Target, a bacterial glycosyltransferase 2-like domain-containing protein: MQSGPYLVSAIVSAYNCERFIRGCLIDLESQTIADRTEIIVVNSGSQQNEEAVVYGFQKKYDNIKYIKTDQRESVYAAWNRGILTATGKYITNANTDDRHAAHAFERMTRVLDTRPDIALVYANLWITETENETWDNFTPVGKFVWKDFDPQTLADACYIGPQPMWRKNLHRKYGYFDVLFDSAGDWEFWLRLSQTEKFLHLNEELGLYLKSPASIEHRDLNLSLIEFKRIKRQYAGRKLRWTK

Starting nanobody, numbered sequentially along the chain: QVQLVESGGGSVQAGGSLRLSCAASGYTLRNNAVGWFRQAPGKEREGVAALNSLISRAYYADSVKGRFTVSLDNAKNTVYLQMNSLKPEDTALYYCAAGEAGPGYPSGLFDLKYWGQGTQVTVSA

A model of the two together, with the target as the first chain:
């Protein structure tokens, strides 16, 4: 029976990611604070066999929770499902195709532990183009260095990277990701928090971001534009126009 | 000075193909946002396809998904729109646009600073 409080709950949304999930879980179990880390995998109707990979890890590690739904759901619904079961003091997203430095969680939790005025911490990433490279063996093709936090600039564009860490108790005050969003739900949630909460940009590289070829991830442009305009109206106080 | 110059428009029968080109000068498209927009007579301008080349993500209007492909040639500083299986409702003035890409979603793609003059595409029944 696992009974101690976890410091971190890492939420892994899994859908058709069988080729990546093993590396993701290796990184999470290799964290310097893995003994204080809870891993929650949410399989939302995947057509691949991530389940077998997760069961293999569960035979070896006792800090992994596995949730499976029969139907596909949005990443925001999957994250909310994982967060609702989370017991850690801090929450972080762990995308299956991205990688983590072994010290990533220790470094981010140190910020949150020593700065109670900071609600969310986010850090830089190296950019890679080869699948399943590791923190200890990768070839960088670039780097994401995010802007320092400013709620005005966040309302212009989202620069909170894919691996932020935030306090779980924020969900009691601010709610959860809005599942009606298709693609901008994370930006909306960060903006919702940032109206009264402070974030901290940690100017270090703590992970790897896999840059897919241009044609791999296809999104609905008009839906994305609708969501962008909705967010700008709600948070920037300005109407956006697509005129020349 | 930044210039975006579209070419490749014209007339084609339904079911045909066209490839639009947009050559940029004075602005590097690599790691930036580029896109194609269109406006039919009496209608609002709409997004057709866009590329956030900073994060390698392509966006398509539902009406063109599977038929159109956006791509970028970094060496030529040129963005393309390959249009297959054309329909009469694809008839419009097509614009190229470019601007800064943000690393976050969906920034940059929807606040493009630079626009071309457009190229006409006409699809006959």
């Amino acid at each position: 029976m696992q009974s101690g409080p976890y410091l971190v709950s890492a939420i892994v949304s899994a859908y058709n990611c069988e080729r990546f999930i093993r590396g993701c879980l290796i990184d999470l179990e290799s964290q310097t604070i893995a003994d204080r880390t809870e891993i929650i995998v949410v399989n939302s109707g995947s057509q691949q066999n991530e389940e077998a990979v997760v069961y293999g890890f569960q035979k070896k590690y006792d800090n992994i929770k596995y949730i499976k739904t029969d139907q596909r759901e949005s990443v925001y619904a999957a994250w909310n499902r994982g967060i609702l079961t989370a017991t850690g003091k801090y929450i972080t997203n762990a995308n299956t195709d991205d990688r983590h430095a072994a010290h990533a969680f220790e470094r981010m939790t140190r910020v949150l532990d020593t700065r109670p005025d900071i609600a969310l911490v986010y850090a830089n990433l190296w950019i890679t183009e080869t699948e399943n490279e590791t923190w200890d063996n990768f070839t960088p093709v670039g780097k994401f260095v995010w802007k320092d936090f400013d709620p005005q600039t966040l309302a212009d564009a989202c620069y909170i990277g894919p691996q932020p860490m935030w306090r779980k108790n924020l969900h009691r005050k601010y709610g959860y990701f809005d599942v009606l969003f298709d693609s901008a739900g994370d930006w909306e949630f960060w903006l919702r928090l940032s109206q009264t909460e402070k974030f901290l940009h940690l100017n270090e590289e703590l992970g790897l971001y896999l840059k897919s070829p241009a044609s791999i991830e296809h999104r609905d442009l008009n839906l994305s534009l609708i969501e962008f305009k909705r967010i700008k109206r709600q948070y920037a106080g300005r109407k956006l126009r697509w005129t020349k | 000075q930044v210039q975006l110059v579209e070419s490749g428009g014209g007339s084609v029968q339904a079911g045909g193909s066209l490839r639009l080109s947009c050559a940029a000068s004075g602005y590097t498209l690599r790691n930036n946002a580029v896109g194609w927009f269109r406006q039919a007579p009496g209608k609002e301008r709409e997004g057709v396809a866009a590329l956030n080349s900073l994060i390698s993500r392509a966006y398509y209007a539902d009406s063109v998904k599977g038929r159109f492909t956006v791509s970028l040639d970094n060496a030529k500083n040129t963005v393309y729109l390959q249009m297959n299986s054309l329909k009469p409702e694809d008839t419009a003035l097509y614009y190229c646009a470019a601007g800064e890409a943000g690393p976050g979603y969906p920034s940059g793609l929807f606040d493009l600073k630079y626009w071309g003059q457009g190229t006409q595409v006409t699809v006959s029944a």

The site includes a target loop running from Lys211 to Asp220, the helix after it, and nearby Phe144, Trp146 and Trp187. The nanobody's CDR2 lies along the loop, while CDR3 reaches the tryptophans and the helix. Every structure and outcome here is computed, not measured.

## Trial 1: R57P

The starting design is the first baseline. Its CDR2 residue Arg57 forms a salt bridge with target Glu217 and lies near Arg219. R57P is predicted to be damaging. No reliable pose emerges, perhaps because proline removes the charge and constrains the backbone beside the target loop.

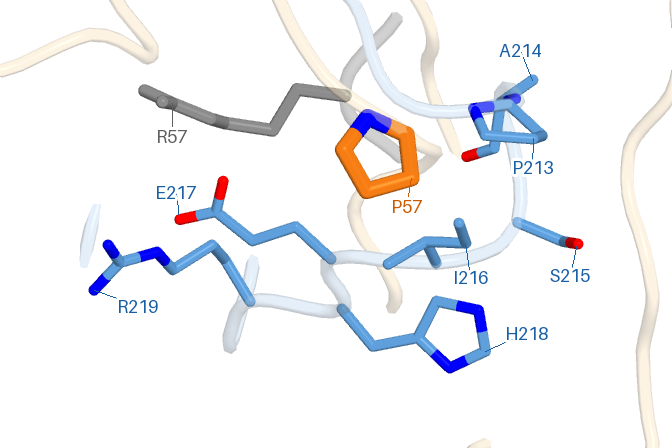
R57P overlaid on the baseline pose near Glu217 and Arg219, with the old side chain gray, the new one orange and target residues blue. Throughout, dashed lines are the polar contacts of just the one model drawn; the discussion ignores those that don't recur across predictions.

## Trial 2: S53Y

Ser53 in CDR2 hydrogen-bonds through its backbone to target Lys211. S53Y is predicted to be tolerated, with little change. Tyrosine rests against Lys211 instead, apparently an even trade, and the baseline keeps serine.

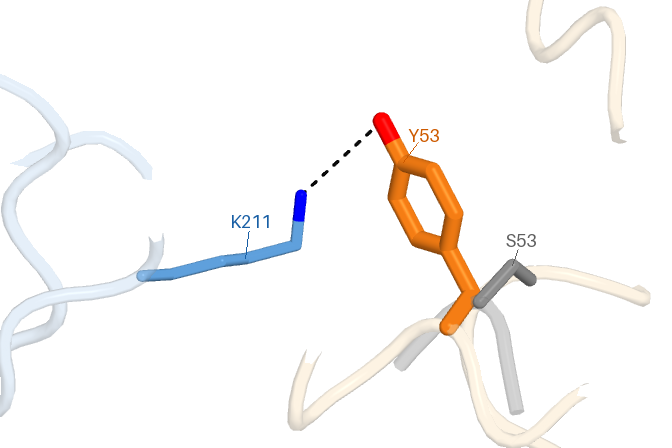
S53Y beside target Lys211.

## Trial 3: L51P

Leu51 in CDR2 has no consistent target contact. With L51P, predicted affinity decreases. The pose is uncertain and contacts offer no explanation, though proline may distort the start of CDR2.

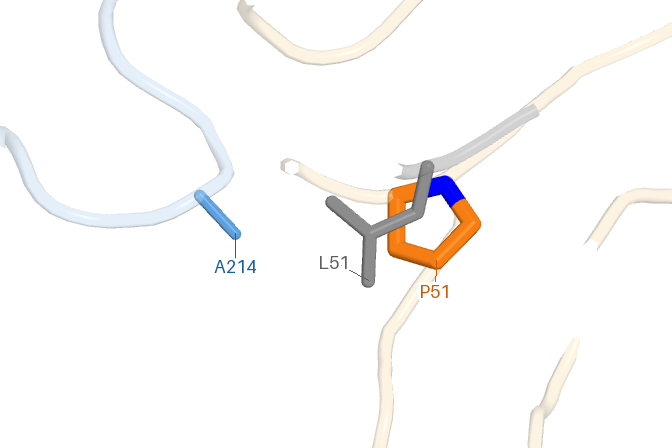
L51P overlaid on the baseline pose near target Ala214.

## Trial 4: N31H, Y59D, F110V

Asn31 in CDR1 grazes target Lys211, Tyr59 in CDR2 meets Arg219, Leu221 and Ser224, and Phe110 in CDR3 covers the helix from Leu221 to Phe228. The combined predicted effect is neutral, so the baseline stays.

The pose shifts: His31 makes no lasting contact, Asp59 makes only faint ones, and Val110 meets target Ala157. New framework contacts with target Asp220, Leu221 and Asn222 may offset the losses.

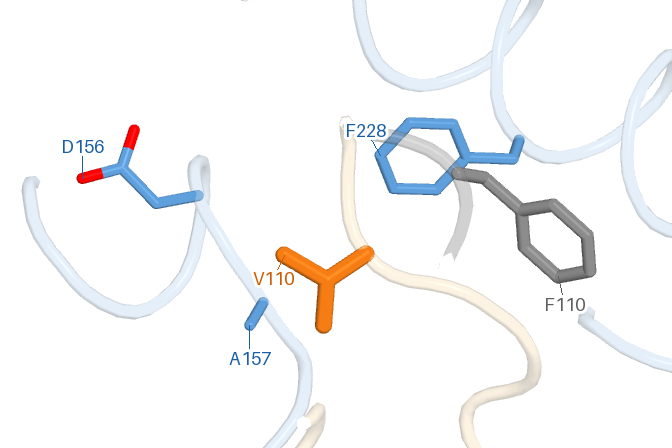
F110V near target Asp156, Ala157 and Phe228, with the old binder overlaid on the new pose.

## Trial 5: I55M, P106Y, D111E

Ile55 in CDR2 brushes target Phe144 and Tyr209. In CDR3, Pro106 sits against Trp187 and Phe228, while Asp111 has no regular partner. This variant is predicted to bind better and becomes the baseline.

Met55 settles against both aromatic rings, and Tyr106 hydrogen-bonds through its backbone to target Asp186. Glu111 contacts Phe228 and forms a salt bridge with Lys232, plausibly thanks to its longer reach. Any of the three could contribute.

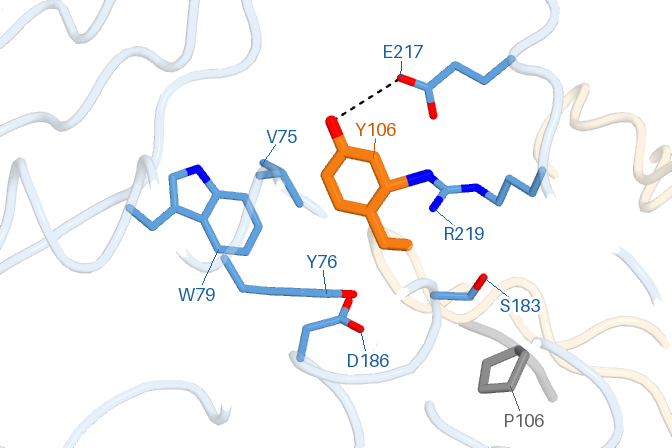
P106Y near target Tyr76, Ser183 and Asp186, with the old binder overlaid on the new pose.

## Trial 6: R57G, Y105G, S107T

Arg57 pairs with target Glu217. In CDR3, Tyr105 now contacts Trp79, Asn95 and Asp186, and Ser107 skims Cys158 and Ser183. Predicted affinity decreases sharply, and the replacements are dropped. No dependable pose remains, possibly because the glycines remove two large interacting side chains and loosen both loops.

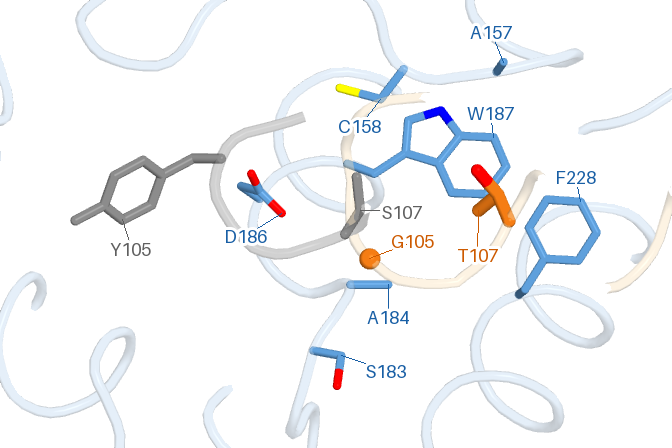
Y105G and S107T overlaid on the baseline pose near target Cys158, Ser183 and Asp186.

## Trial 7: S53Q, P103V, S107F

Ser53 bonds to target Lys211, Pro103 in CDR3 lies against Trp146, Cys158 and Tyr159, and Ser107 is only lightly engaged. The predicted effect is negative.

Val103 keeps similar neighbors and Phe107 reaches target Leu221 and Ser224, but binder positions 31 and 53 lose their hydrogen bonds to Lys211. Those losses may outweigh the gains, which include a salt bridge from binder Glu100 to target Lys147.

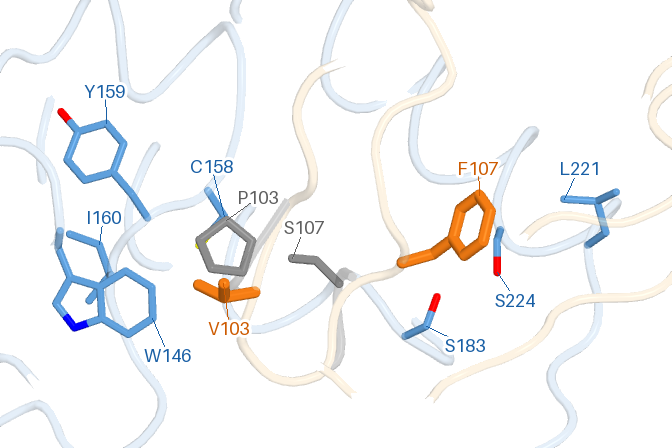
P103V and S107F among target Trp146, Tyr159, Leu221 and Ser224.

## Trial 8: P103E

This replacement alone changes the proline beside target Trp146, Cys158 and Tyr159. It is predicted to destabilize the complex. The binder cannot be placed reliably, and a likely reason is that a carboxylate suits this largely aromatic patch poorly.

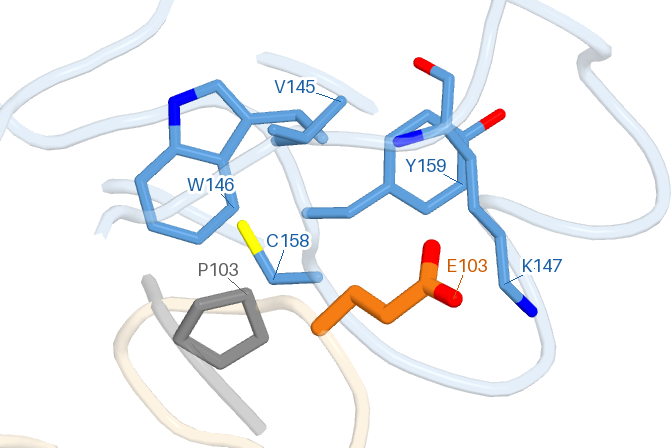
P103E overlaid on the baseline pose near target Trp146, Cys158 and Tyr159.

## Trial 9: F110L

In the current baseline, Phe110 contacts only Leu225 of the target helix. F110L is predicted to be advantageous and is carried forward. Leucine keeps that contact and adds Phe228, Lys229 and Lys232. Its smaller, still hydrophobic side chain probably fits the helix face more closely than the flat ring.

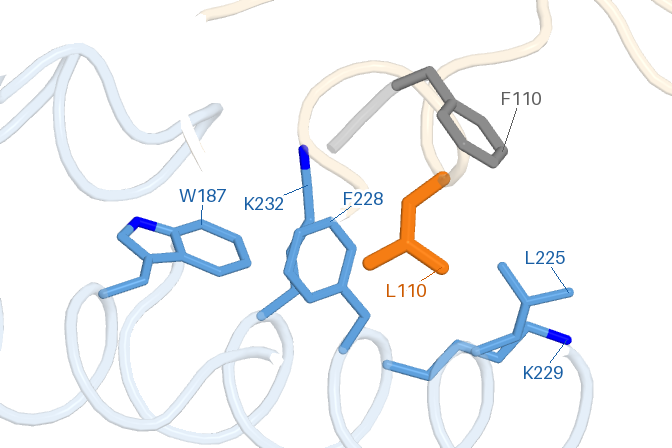
F110L near target Leu225, Phe228, Lys229 and Lys232, with the old binder overlaid on the new pose.

## Trial 10: R57N, A58T, Y106T

Arg57 rests on target Glu217, Ala58 pairs backbone to backbone with Ser215 and Glu217, and Tyr106 touches Ser183 and Phe228. The variant is predicted to bind worse.

Thr106 gains hydrogen bonds to target Tyr76 and Asp186, but Asn57 and Thr58 only brush the target loop, and binder Leu110 loses Phe228. The lost backbone pairing may matter more than the new bonds.

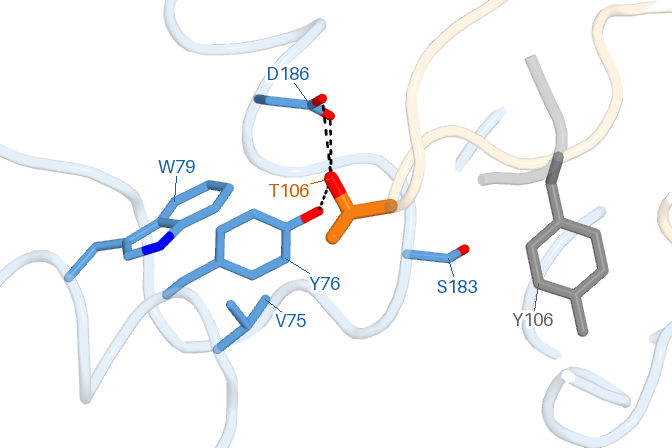
Y106T near target Tyr76, Ser183 and Asp186, with the old binder overlaid on the new pose.

## Trial 11: S53R, S56P, Y59F

In CDR2, Ser53 bonds to target Lys211, Ser56 touches Lys211 and bonds to the Ser212 backbone, and Tyr59 contacts Glu217 and Leu221. The predicted effect is strongly negative, with no trustworthy pose. Proline lacks serine's hydrogen-bond donors, and Arg53 could repel Lys211, but neither explanation is tested separately.

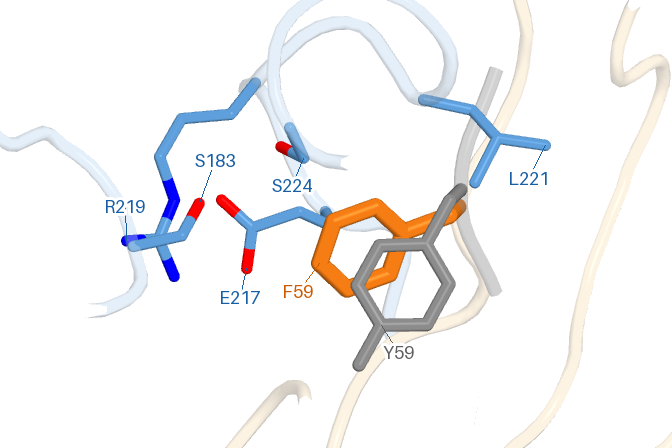
Y59F near target Glu217, Arg219 and Leu221.

## Trial 12: A50S, S56P, Y59E

Ala50 touches target Leu221, while Ser56 and Tyr59 have the contacts just described. Predicted affinity decreases steeply, and the pose is unresolved. The recurring S56P is a suspect, although Glu59 might also repel target Glu217.

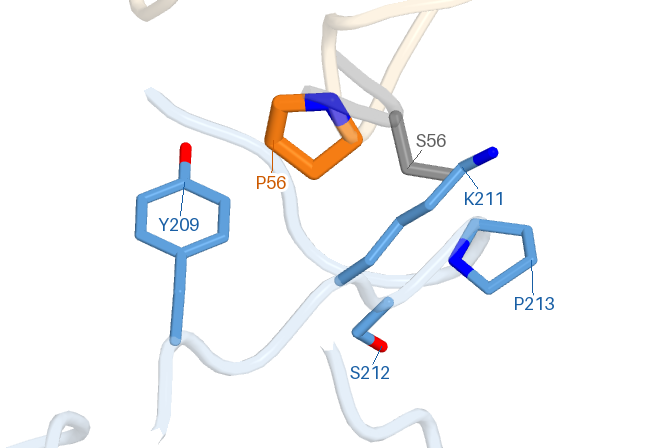
S56P near target Lys211, Ser212 and Pro213.

## Trial 13: A58I, Y106D, L110K

Ala58 pairs with the target loop's backbone, Tyr106 meets Ser183 and Phe228, and Leu110 lines the helix. The replacements are predicted to be severely damaging, and no credible pose results. Charge may be responsible, since Asp106 would lie near target Asp186, and Lys110 near Lys229 and Lys232. Isoleucine might also crowd the backbone pairing.

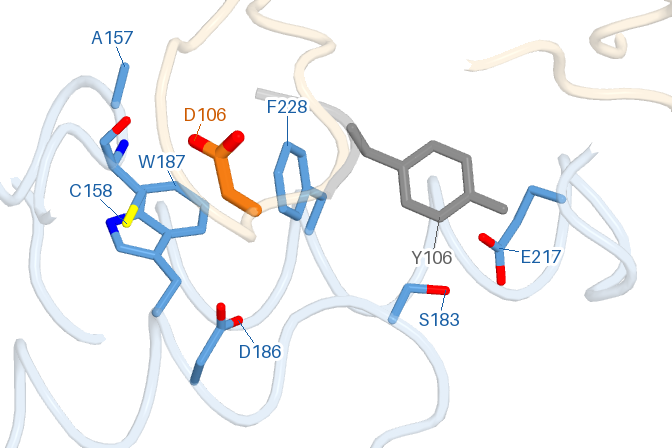
Y106D overlaid on the baseline pose near target Ser183, Asp186 and Phe228.

## Trial 14: Y59R, P103F, L109V

Tyr59 contacts target Glu217 and Leu221, Pro103 meets Trp146, Cys158 and Tyr159, and Leu109 in CDR3 grazes Leu225. This combination is predicted to bind far better and becomes the baseline.

Arg59 forms a salt bridge with target Glu217 and hydrogen bonds to Ser183, Ser224 and the Arg219 backbone. Phe103 nestles among Phe144, Trp146, Pro162 and Tyr209, bonding backbone to backbone with Cys158, while binder Met55 loses its aromatic contacts. Val109 meets target Trp187 and Phe228. Complementary charge and fuller hydrophobic packing probably both help, though their shares are unknown.

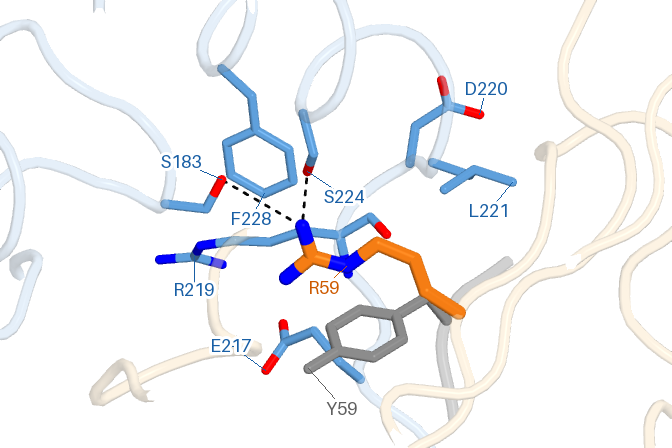
Y59R among target Ser183, Glu217, Arg219 and Ser224.

## What the target asks of a binder

The best design carries I55M, Y59R, P103F, P106Y, L109V, F110L and D111E, and is predicted to bind far better than the start: QVQLVESGGGSVQAGGSLRLSCAASGYTLRNNAVGWFRQAPGKEREGVAALNSLMSRARYADSVKGRFTVSLDNAKNTVYLQMNSLKPEDTALYYCAAGEAGFGYYSGVLELKYWGQGTQVTVSA

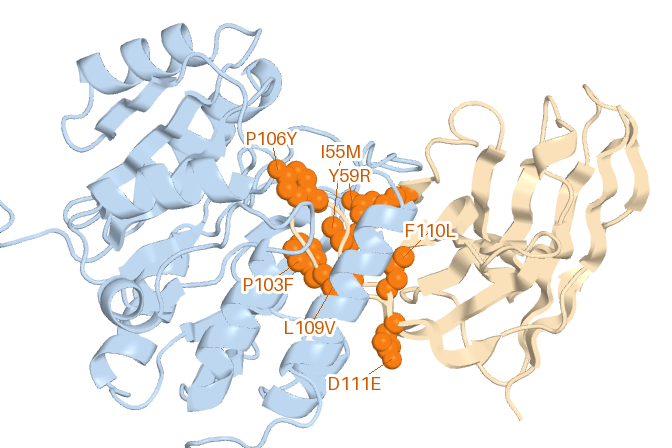
The final complex, with the target pale blue, the binder pale orange and changed side chains as orange spheres.

The predictions favor a CDR2 that hydrogen-bonds along the target loop through Ser53, Ser56 and Ala58, with Arg57 and Arg59 beside target Glu217. In CDR3 they favor an aromatic ring at 103 for the Phe144 and Trp146 patch, tyrosines at 105 and 106, compact hydrophobic residues at 109 and 110 against Phe228, and glutamate at 111 opposite Lys232. Among the replacements kept, only F110L is supported in isolation.

They disfavor proline at 51 or 57 and glutamate at 103. With less certainty, since these came in combinations, they also disfavor proline at 56, branched residues at 58, glycine at 57 or 105, aspartate at 106 and lysine at 110.